# An antibody Fv against a chitin-binding domain protein

The target is a chitin-binding type-2 domain-containing protein from Pterygota: MEFPLLLLTLGIPIIIYVNAQTEKNSSEPLPYPTYERIPRGLTFTCKSRGPGYFADPEAGCQVWHWCLPSGAKYSFLCPNGTLFNQRVRVCDWWFNVDCMDAPNNYNVNDDLYKNADGKPI

The starting binder is an antibody Fv made of VH and VL: VH: EVQLVQSGAEVKKPGASVKVSCKASGYNFRYYIIHWVRQAPGQGLEWIGGIFPINGRPKYRQKFQGRVTMTADTSTSTVYMELSSLRSEDTAVYYCAREYPSSSGRRYTRFLDVWGQGTLVTVSS VL: DVQVTQSPSSLSASVGDRVTITCRSSQSLNLFSAPYMVSWYLHKPGKAPQLLIYENSNRASGVPDRFSGSGSGTDFTLTISSLQPEDFATYYCMQTRYSPYTFGQGTKVEIK

Folding the sequences together gives this model.
Amino acid sequence: MEFPLLLLTLGIPIIIYVNAQTEKNSSEPLPYPTYERIPRGLTFTCKSRGPGYFADPEAGCQVWHWCLPSGAKYSFLCPNGTLFNQRVRVCDWWFNVDCMDAPNNYNVNDDLYKNADGKPI
Amino acid sequence: EVQLVQSGAEVKKPGASVKVSCKASGYNFRYYIIHWVRQAPGQGLEWIGGIFPINGRPKYRQKFQGRVTMTADTSTSTVYMELSSLRSEDTAVYYCAREYPSSSGRRYTRFLDVWGQGTLVTVSS
Amino acid sequence: DVQVTQSPSSLSASVGDRVTITCRSSQSLNLFSAPYMVSWYLHKPGKAPQLLIYENSNRASGVPDRFSGSGSGTDFTLTISSLQPEDFATYYCMQTRYSPYTFGQGTKVEIK
């Protein structure tokens, strides 16, 4: 995983890729997960939940789930360095996200999938 | 070497304030939450609150809300805890401690892996 | 607040004894099915607390094999399989599932 960094030297642009994996080569652990794909064995289910968007704390909130009104589930991976911010339902910088608090904010989904009368679709 | 070094012992009268410092070294200060935990004589450990240096946001145990202020200075890698309106029951050893980042790998856990040496605060008339 | 109660409050034991300390919480500490929100600390007089067990069952760096942690839900244990003279200390469990973080009241282990 690499992030391009453009440096201009003597009028010649140089792209320097910063590999997020270089932080794993230190003795210090990374403060956020770096999944390349959605890990197996996550226990999240849409059963007994209303439709909406849900951070997955078992995956450090780098994974989030979309529960449709039908009960179908789709799962997504935030880019490395970002986590799903449950309060605003977007991938956000890891330091802005309190992942352990996400289940306490699942109710932000209560306004989704409603008709003009406020009744569920 | 990861270290947390605290300021020296304080003696205060009831009603005063105390400000304890905790200087961090040997790691990326911005990435780790610093907590404050105290132990009164003959008592167990009590969590006071914590602060996340990267965003400057504290969380306080409700019983201390309104009396405690935690701040972080990233330029000096130092966290401060100020406790006001001191009472005799605030006599305790105050520790700062670093929280291991909970988002590493598949696990999210919170535990205090490195502790400061402690600061004795004595409140007496 | 989640209350965490340790048992016993104190004990005396001989070198070589097996010691078990329990920690019971007023609410389940599992996140989903995982009991990772419990840690154990060792505290000796005049010293800072020291992390002993993290994530319920993992020994911190440099912690001898005689220390082990286990449990889930509301019941957690710390076991010292063969007590050594340096293990005389007070032991605390801490839960971090719910704010505020809470410690057990401590278990003082004295060597006979």

The site spans a proline-rich target loop from Glu28 to Thr43, another loop from Pro57 to Gly60, and a partly helical stretch from Trp94 to Met100. CDR-H1 lies by the start of the proline-rich loop, CDR-H2 covers target Trp94 and Phe95, CDR-L1 faces target Pro57, Glu58 and Met100, and CDR-H3 reaches across all three regions.

All structures and binding changes here are computational predictions rather than experimental observations. Numbering is sequential along each chain, and each round is compared with the parent sequence, the best design up to that point.

## The central loops and the aromatic patch

Round 1 combines VH S103F with VL F32M, and the pair is computed to be favorable. VH Ser103 has no steady partner, whereas Phe103 lies against target Pro31, Tyr32, Pro33 and Gly60. VL Met32 covers target Pro57 and Glu58 as the phenylalanine does. Aromatic rings pair well with prolines, so the new CDR-H3 packing is a plausible cause, though neither mutation is tested alone. Both enter the parent sequence.

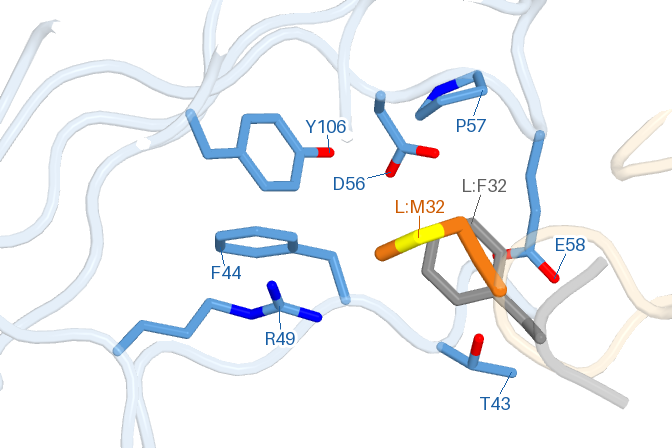
VL F32M, with the old side chain in gray, the new one in orange, and target residues including Pro57 and Glu58 in blue. Throughout, dashed lines are the polar contacts of just the one model drawn; the text goes by what most predictions agree on, which may be fewer bonds.

In round 2, VH I54L with VH R106Q is expected to hurt. VH Leu54 keeps the isoleucine's contacts with target Trp94 and Phe95. VH Arg106 touches target Gly41 and forms a salt bridge with Glu58, while the glutamine instead meets target Tyr35 and hydrogen-bonds to the Thr34 backbone. The pose shifts, and VH Phe103 leaves target Pro31. The lost charge pair may matter, but the two mutations cannot be separated, and neither is kept.

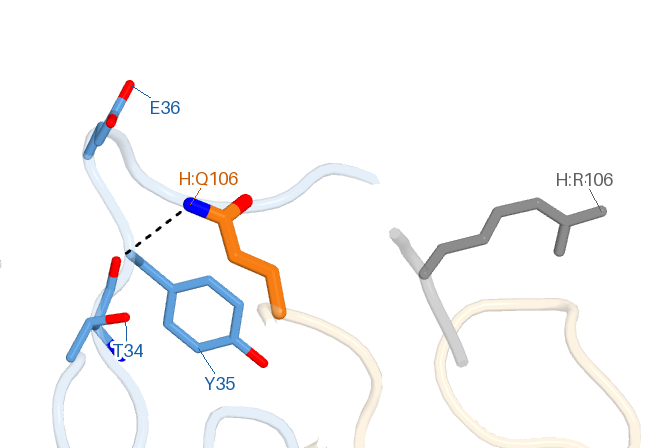
VH R106Q near target Thr34, Tyr35 and Glu36, with the old binder laid onto the new pose.

Round 3 makes VH F52L, which is predicted to be advantageous. Both side chains rest on target Trp94 and Phe95, and elsewhere VH Arg106 loses its packing against target Glu58. The contacts do not explain the gain, although a smaller aliphatic group may fit these rings more comfortably. VH Leu52 is carried forward.

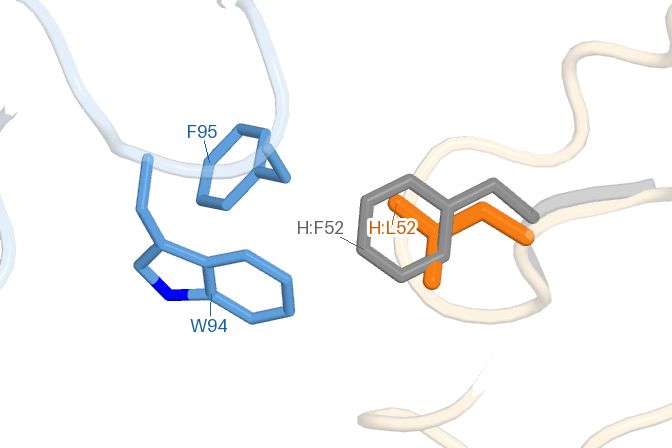
VH F52L beside target Trp94 and Phe95.

## Around target Pro31, Pro57 and Met100

Round 4 pairs VH P101I with VH R110M and is predicted to be severely damaging. In the parent sequence, VH Pro101 sits against target Pro31 and VH Arg110 against target Met100. Each replacement only grazes its site, and VL Met32 loses target Pro57. Hydrophobic character apparently cannot substitute for the original shapes, though the share of each mutation is unknown. Both are dropped.

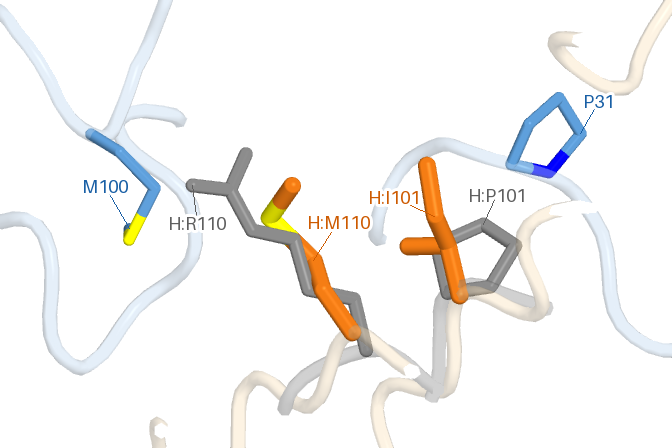
VH P101I and VH R110M with target Pro31 and Met100.

VL M32Y, in round 5, is predicted to be tolerated, with little change. The tyrosine retains the methionine's contacts with target Pro57 and Glu58 and adds a hydrogen bond to target Tyr106, while VL Arg97 reaches target Met100. The new bond may only repay the cost of displacing water. The parent sequence keeps methionine.

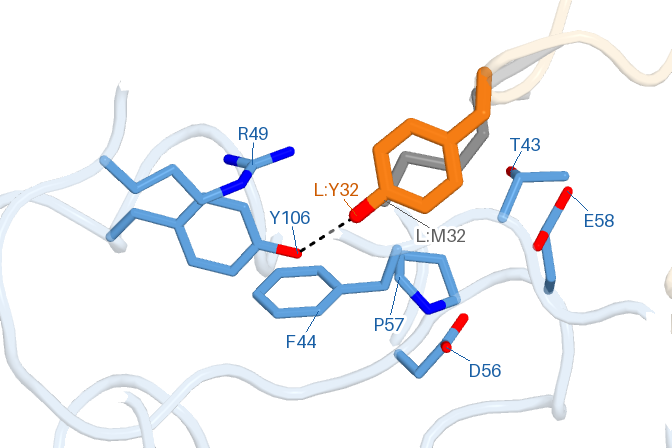
VL M32Y among target residues including Pro57, Glu58 and Tyr106.

For round 6, VH F103L with VH R106G is computed to be unfavorable. The broad contact of VH Phe103 shrinks to a leucine brushing target Pro33. VH Arg106, now lying along target Tyr35 and Pro39, gives way to a glycine with only a backbone hydrogen bond to Tyr35. Lost packing at either CDR-H3 position could be responsible, and the parent sequence stands.

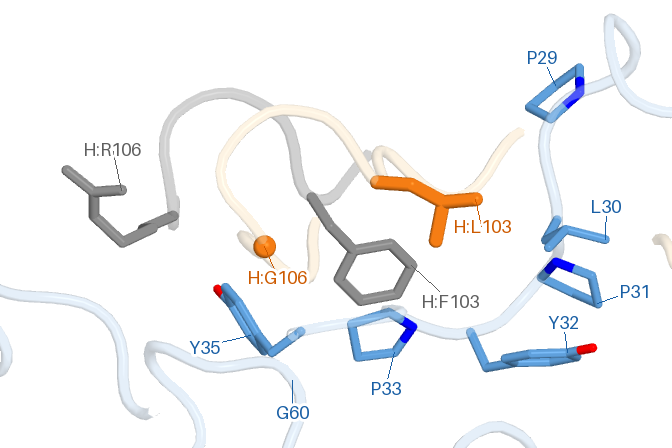
VH F103L and VH R106G with target residues including Pro31, Tyr32, Pro33, Tyr35 and Gly60.

## Around target Glu28 and Glu58

Round 7 introduces VH N28T in CDR-H1, and it is expected to help. The asparagine holds target Glu28 through a backbone hydrogen bond, which the threonine keeps and supplements with its side-chain hydroxyl. The VH Phe103 backbone also gains a bond to target Tyr35. A hydroxyl suits a carboxylate, though the benefit may depend on the rest of the interface. VH Thr28 joins the parent sequence.

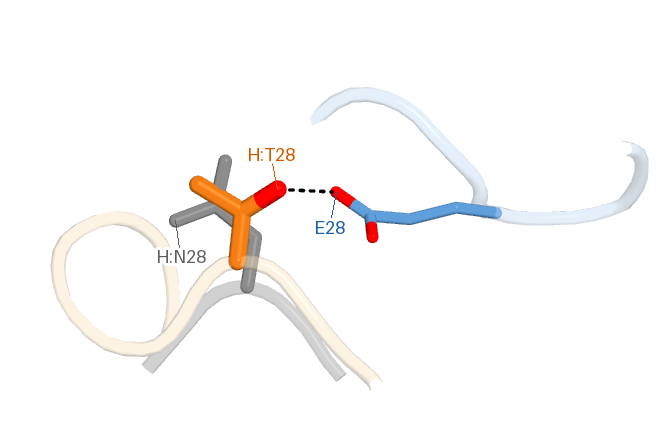
VH N28T next to target Glu28.

In round 8, VL S33Y is computed to be roughly neutral. VL Ser33 skims target Thr43 and Glu58, whereas the larger tyrosine settles against Thr43. The bond from VH Phe103 to target Tyr35 disappears, possibly offsetting the added packing. The serine stays.

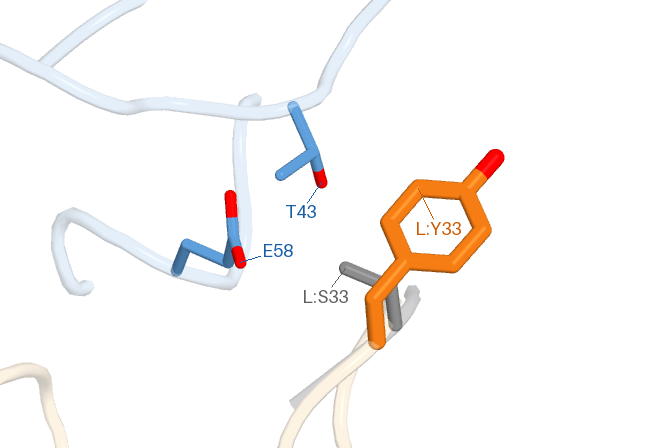
VL S33Y with target Thr43 and Glu58.

Round 9 tests VH R107L, predicted to be damaging. The arginine hydrogen-bonds to the backbone of target Gly41. Leucine's side chain cannot, and it leans on target Pro57 and Glu58 instead. VH Phe103 also loses target Pro31, and VH Tyr32 loses its bond to target Pro29. A long, positive hydrogen-bond donor seems better suited to backbone carbonyls near a glutamate, and the arginine remains.

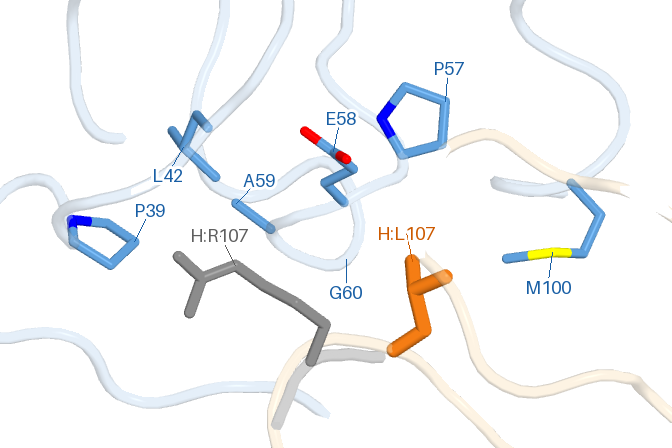
VH R107L among target residues including Pro39, Leu42, Pro57 and Glu58.

## The proline-rich loop and the Trp94 surface

The mutation in round 10, VH P101Y, is expected to hurt. Like the proline, the tyrosine contacts target Pro31, but backbone hydrogen bonds from VH Phe103 to target Tyr35 and from VH Tyr108 to target Glu58 are lost. This suggests that proline's rigid ring helps shape CDR-H3, beyond its direct contact. The mutation is set aside.

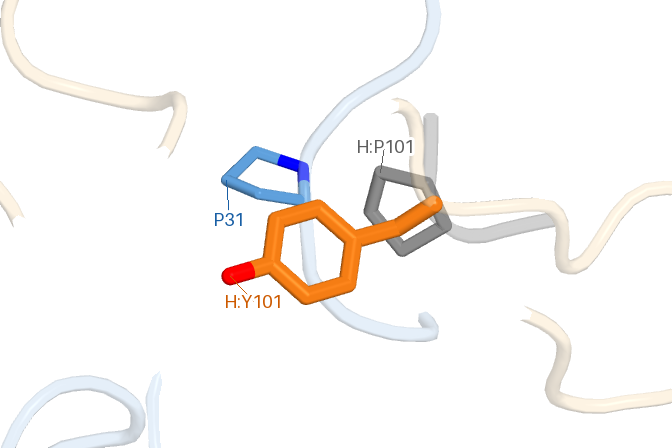
VH P101Y beside target Pro31.

Round 11 makes VH I54N and is computed to be unfavorable. The asparagine still meets target Trp94 and Phe95, but a polar amide is probably a poorer partner for their rings than isoleucine. Hydrogen bonds to target Pro29, Tyr35 and Glu58 also drop out elsewhere. VH Ile54 is retained.

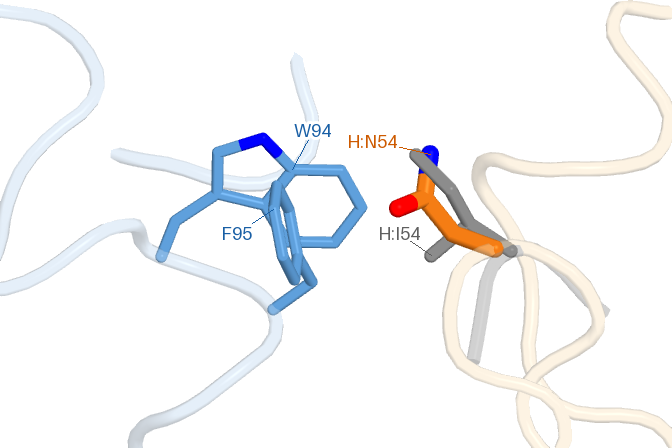
VH I54N with target Trp94 and Phe95.

In round 12, VH P101D is predicted to be strongly damaging. Proline's packing against target Pro31 becomes a glancing contact with Leu30 and Pro31. The backbone bonds of VH Phe103 and VH Tyr108 are again lost, although VL Ser33 gains a hydrogen bond to target Glu58. A charge beside a nonpolar surface likely adds to the cost of removing the ring. The parent sequence is unchanged.

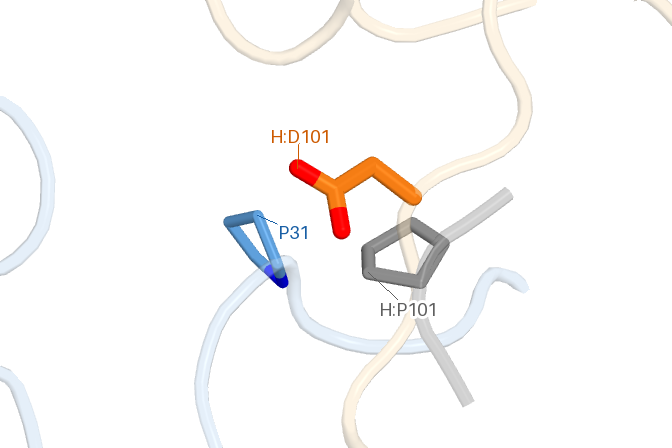
VH P101D near target Pro31.

VH Y32N, in round 13, is computed to be unfavorable. VH Tyr32 lies against target Glu28 and hydrogen-bonds to the Pro29 backbone, while the asparagine, presumably too short, makes no lasting contact. VH Arg106 gains a salt bridge to target Glu58, but the VH Phe103 and Tyr108 backbone bonds go. The tyrosine is kept.

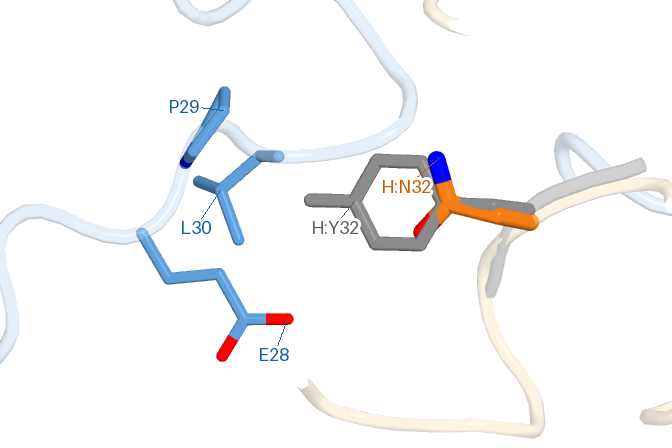
VH Y32N with target Glu28, Pro29 and Leu30.

Round 14 tries VH P101E, which is expected to hurt greatly. Unlike the proline, the glutamate hardly engages target Pro31, and VH Tyr108 loses its backbone bond to target Glu58. Both acids fare worse than tyrosine here, consistent with penalties for charge and lost packing on top of altered loop geometry. The proline stays.

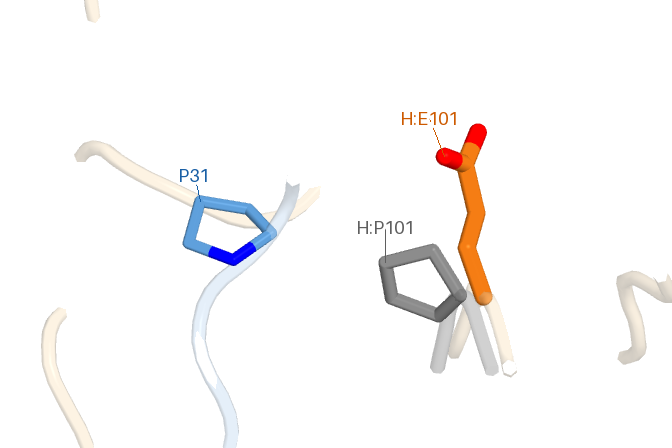
VH P101E next to target Pro31.

## CDR-L1 and CDR-H1 at the target's glutamates

In round 15, VL M32G is predicted to be advantageous. The methionine's packing on target Pro57 and Glu58 is gone, leaving faint glycine contacts with Thr43 and Glu58. However, the neighboring VL Ser33 backbone now hydrogen-bonds to target Glu58. VH Arg106 gains packing and a backbone bond at target Tyr35, as VH Phe103 loses its bond there and its contact with target Gly60. Glycine may let CDR-L1 bring its backbone closer to the glutamate. It enters the parent sequence.

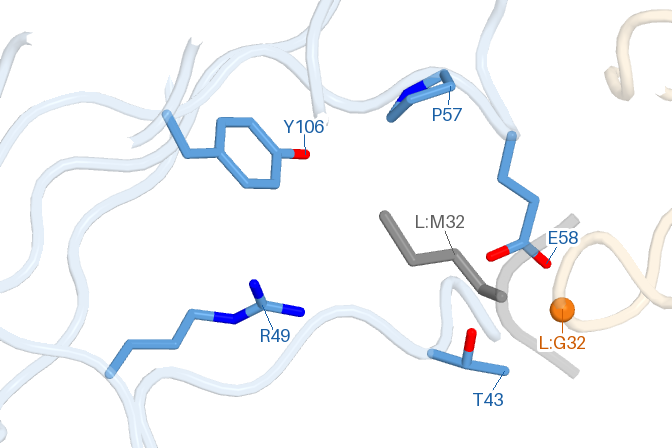
VL M32G among target residues including Thr43, Pro57 and Glu58.

Round 16 applies the reversal VH T28N, computed to make little difference. The threonine's side-chain bond to target Glu28 goes, the backbone bond persists, and VH Lys59 gains packing against target Asp98. The advantage in round 7 therefore appears to depend on context. The parent sequence keeps threonine.

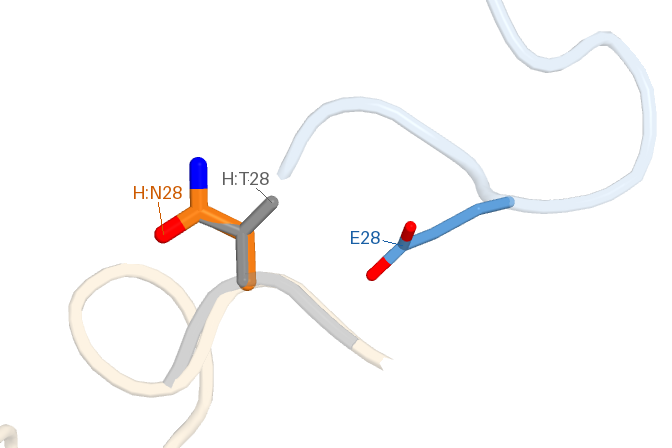
VH T28N beside target Glu28.

## The whole interface

The best design carries VH N28T, F52L and S103F with VL F32G, and is computed to be far more favorable than the start, with a confidently predicted interface: VH: EVQLVQSGAEVKKPGASVKVSCKASGYTFRYYIIHWVRQAPGQGLEWIGGILPINGRPKYRQKFQGRVTMTADTSTSTVYMELSSLRSEDTAVYYCAREYPSFSGRRYTRFLDVWGQGTLVTVSS VL: DVQVTQSPSSLSASVGDRVTITCRSSQSLNLGSAPYMVSWYLHKPGKAPQLLIYENSNRASGVPDRFSGSGSGTDFTLTISSLQPEDFATYYCMQTRYSPYTFGQGTKVEIK

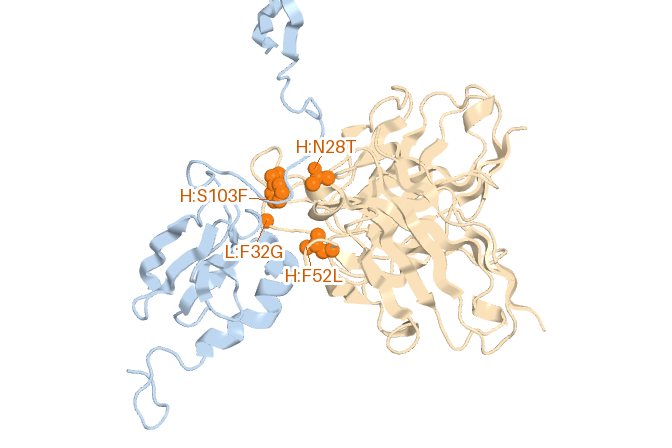
The final complex, with the target in pale blue, the binder in pale orange, and side chains that differ from the start as orange spheres.

Along the target's proline-rich loop, the predictions favor rings: VH Tyr32 at target Glu28 and Pro29, and VH Phe103 over target Pro31 to Pro33, although the latter is only varied in paired mutations. They also favor proline at VH 101, perhaps for loop shape, since it is not among the final design's steady contacts. Threonine at VH 28 is a softer preference.

At target Trp94 and Phe95, the predictions favor aliphatic side chains, VH Leu52 and Ile54. Around target Glu58, they favor VH Arg107, which forms a salt bridge there in the final design, and glycine at VL 32, with hydrogen bonds supplied by VL Ser33 and the VH Tyr108 backbone. Target Met100 stays covered by residues including VH Tyr108, VH Arg110 and VL Leu31.

The predictions argue most clearly against an acid at VH 101, and also against a polar amide at VH 54, a short side chain at VH 32 and leucine at VH 107. Tyrosine at VL 32 or 33 adds contacts without any clear gain in predicted binding.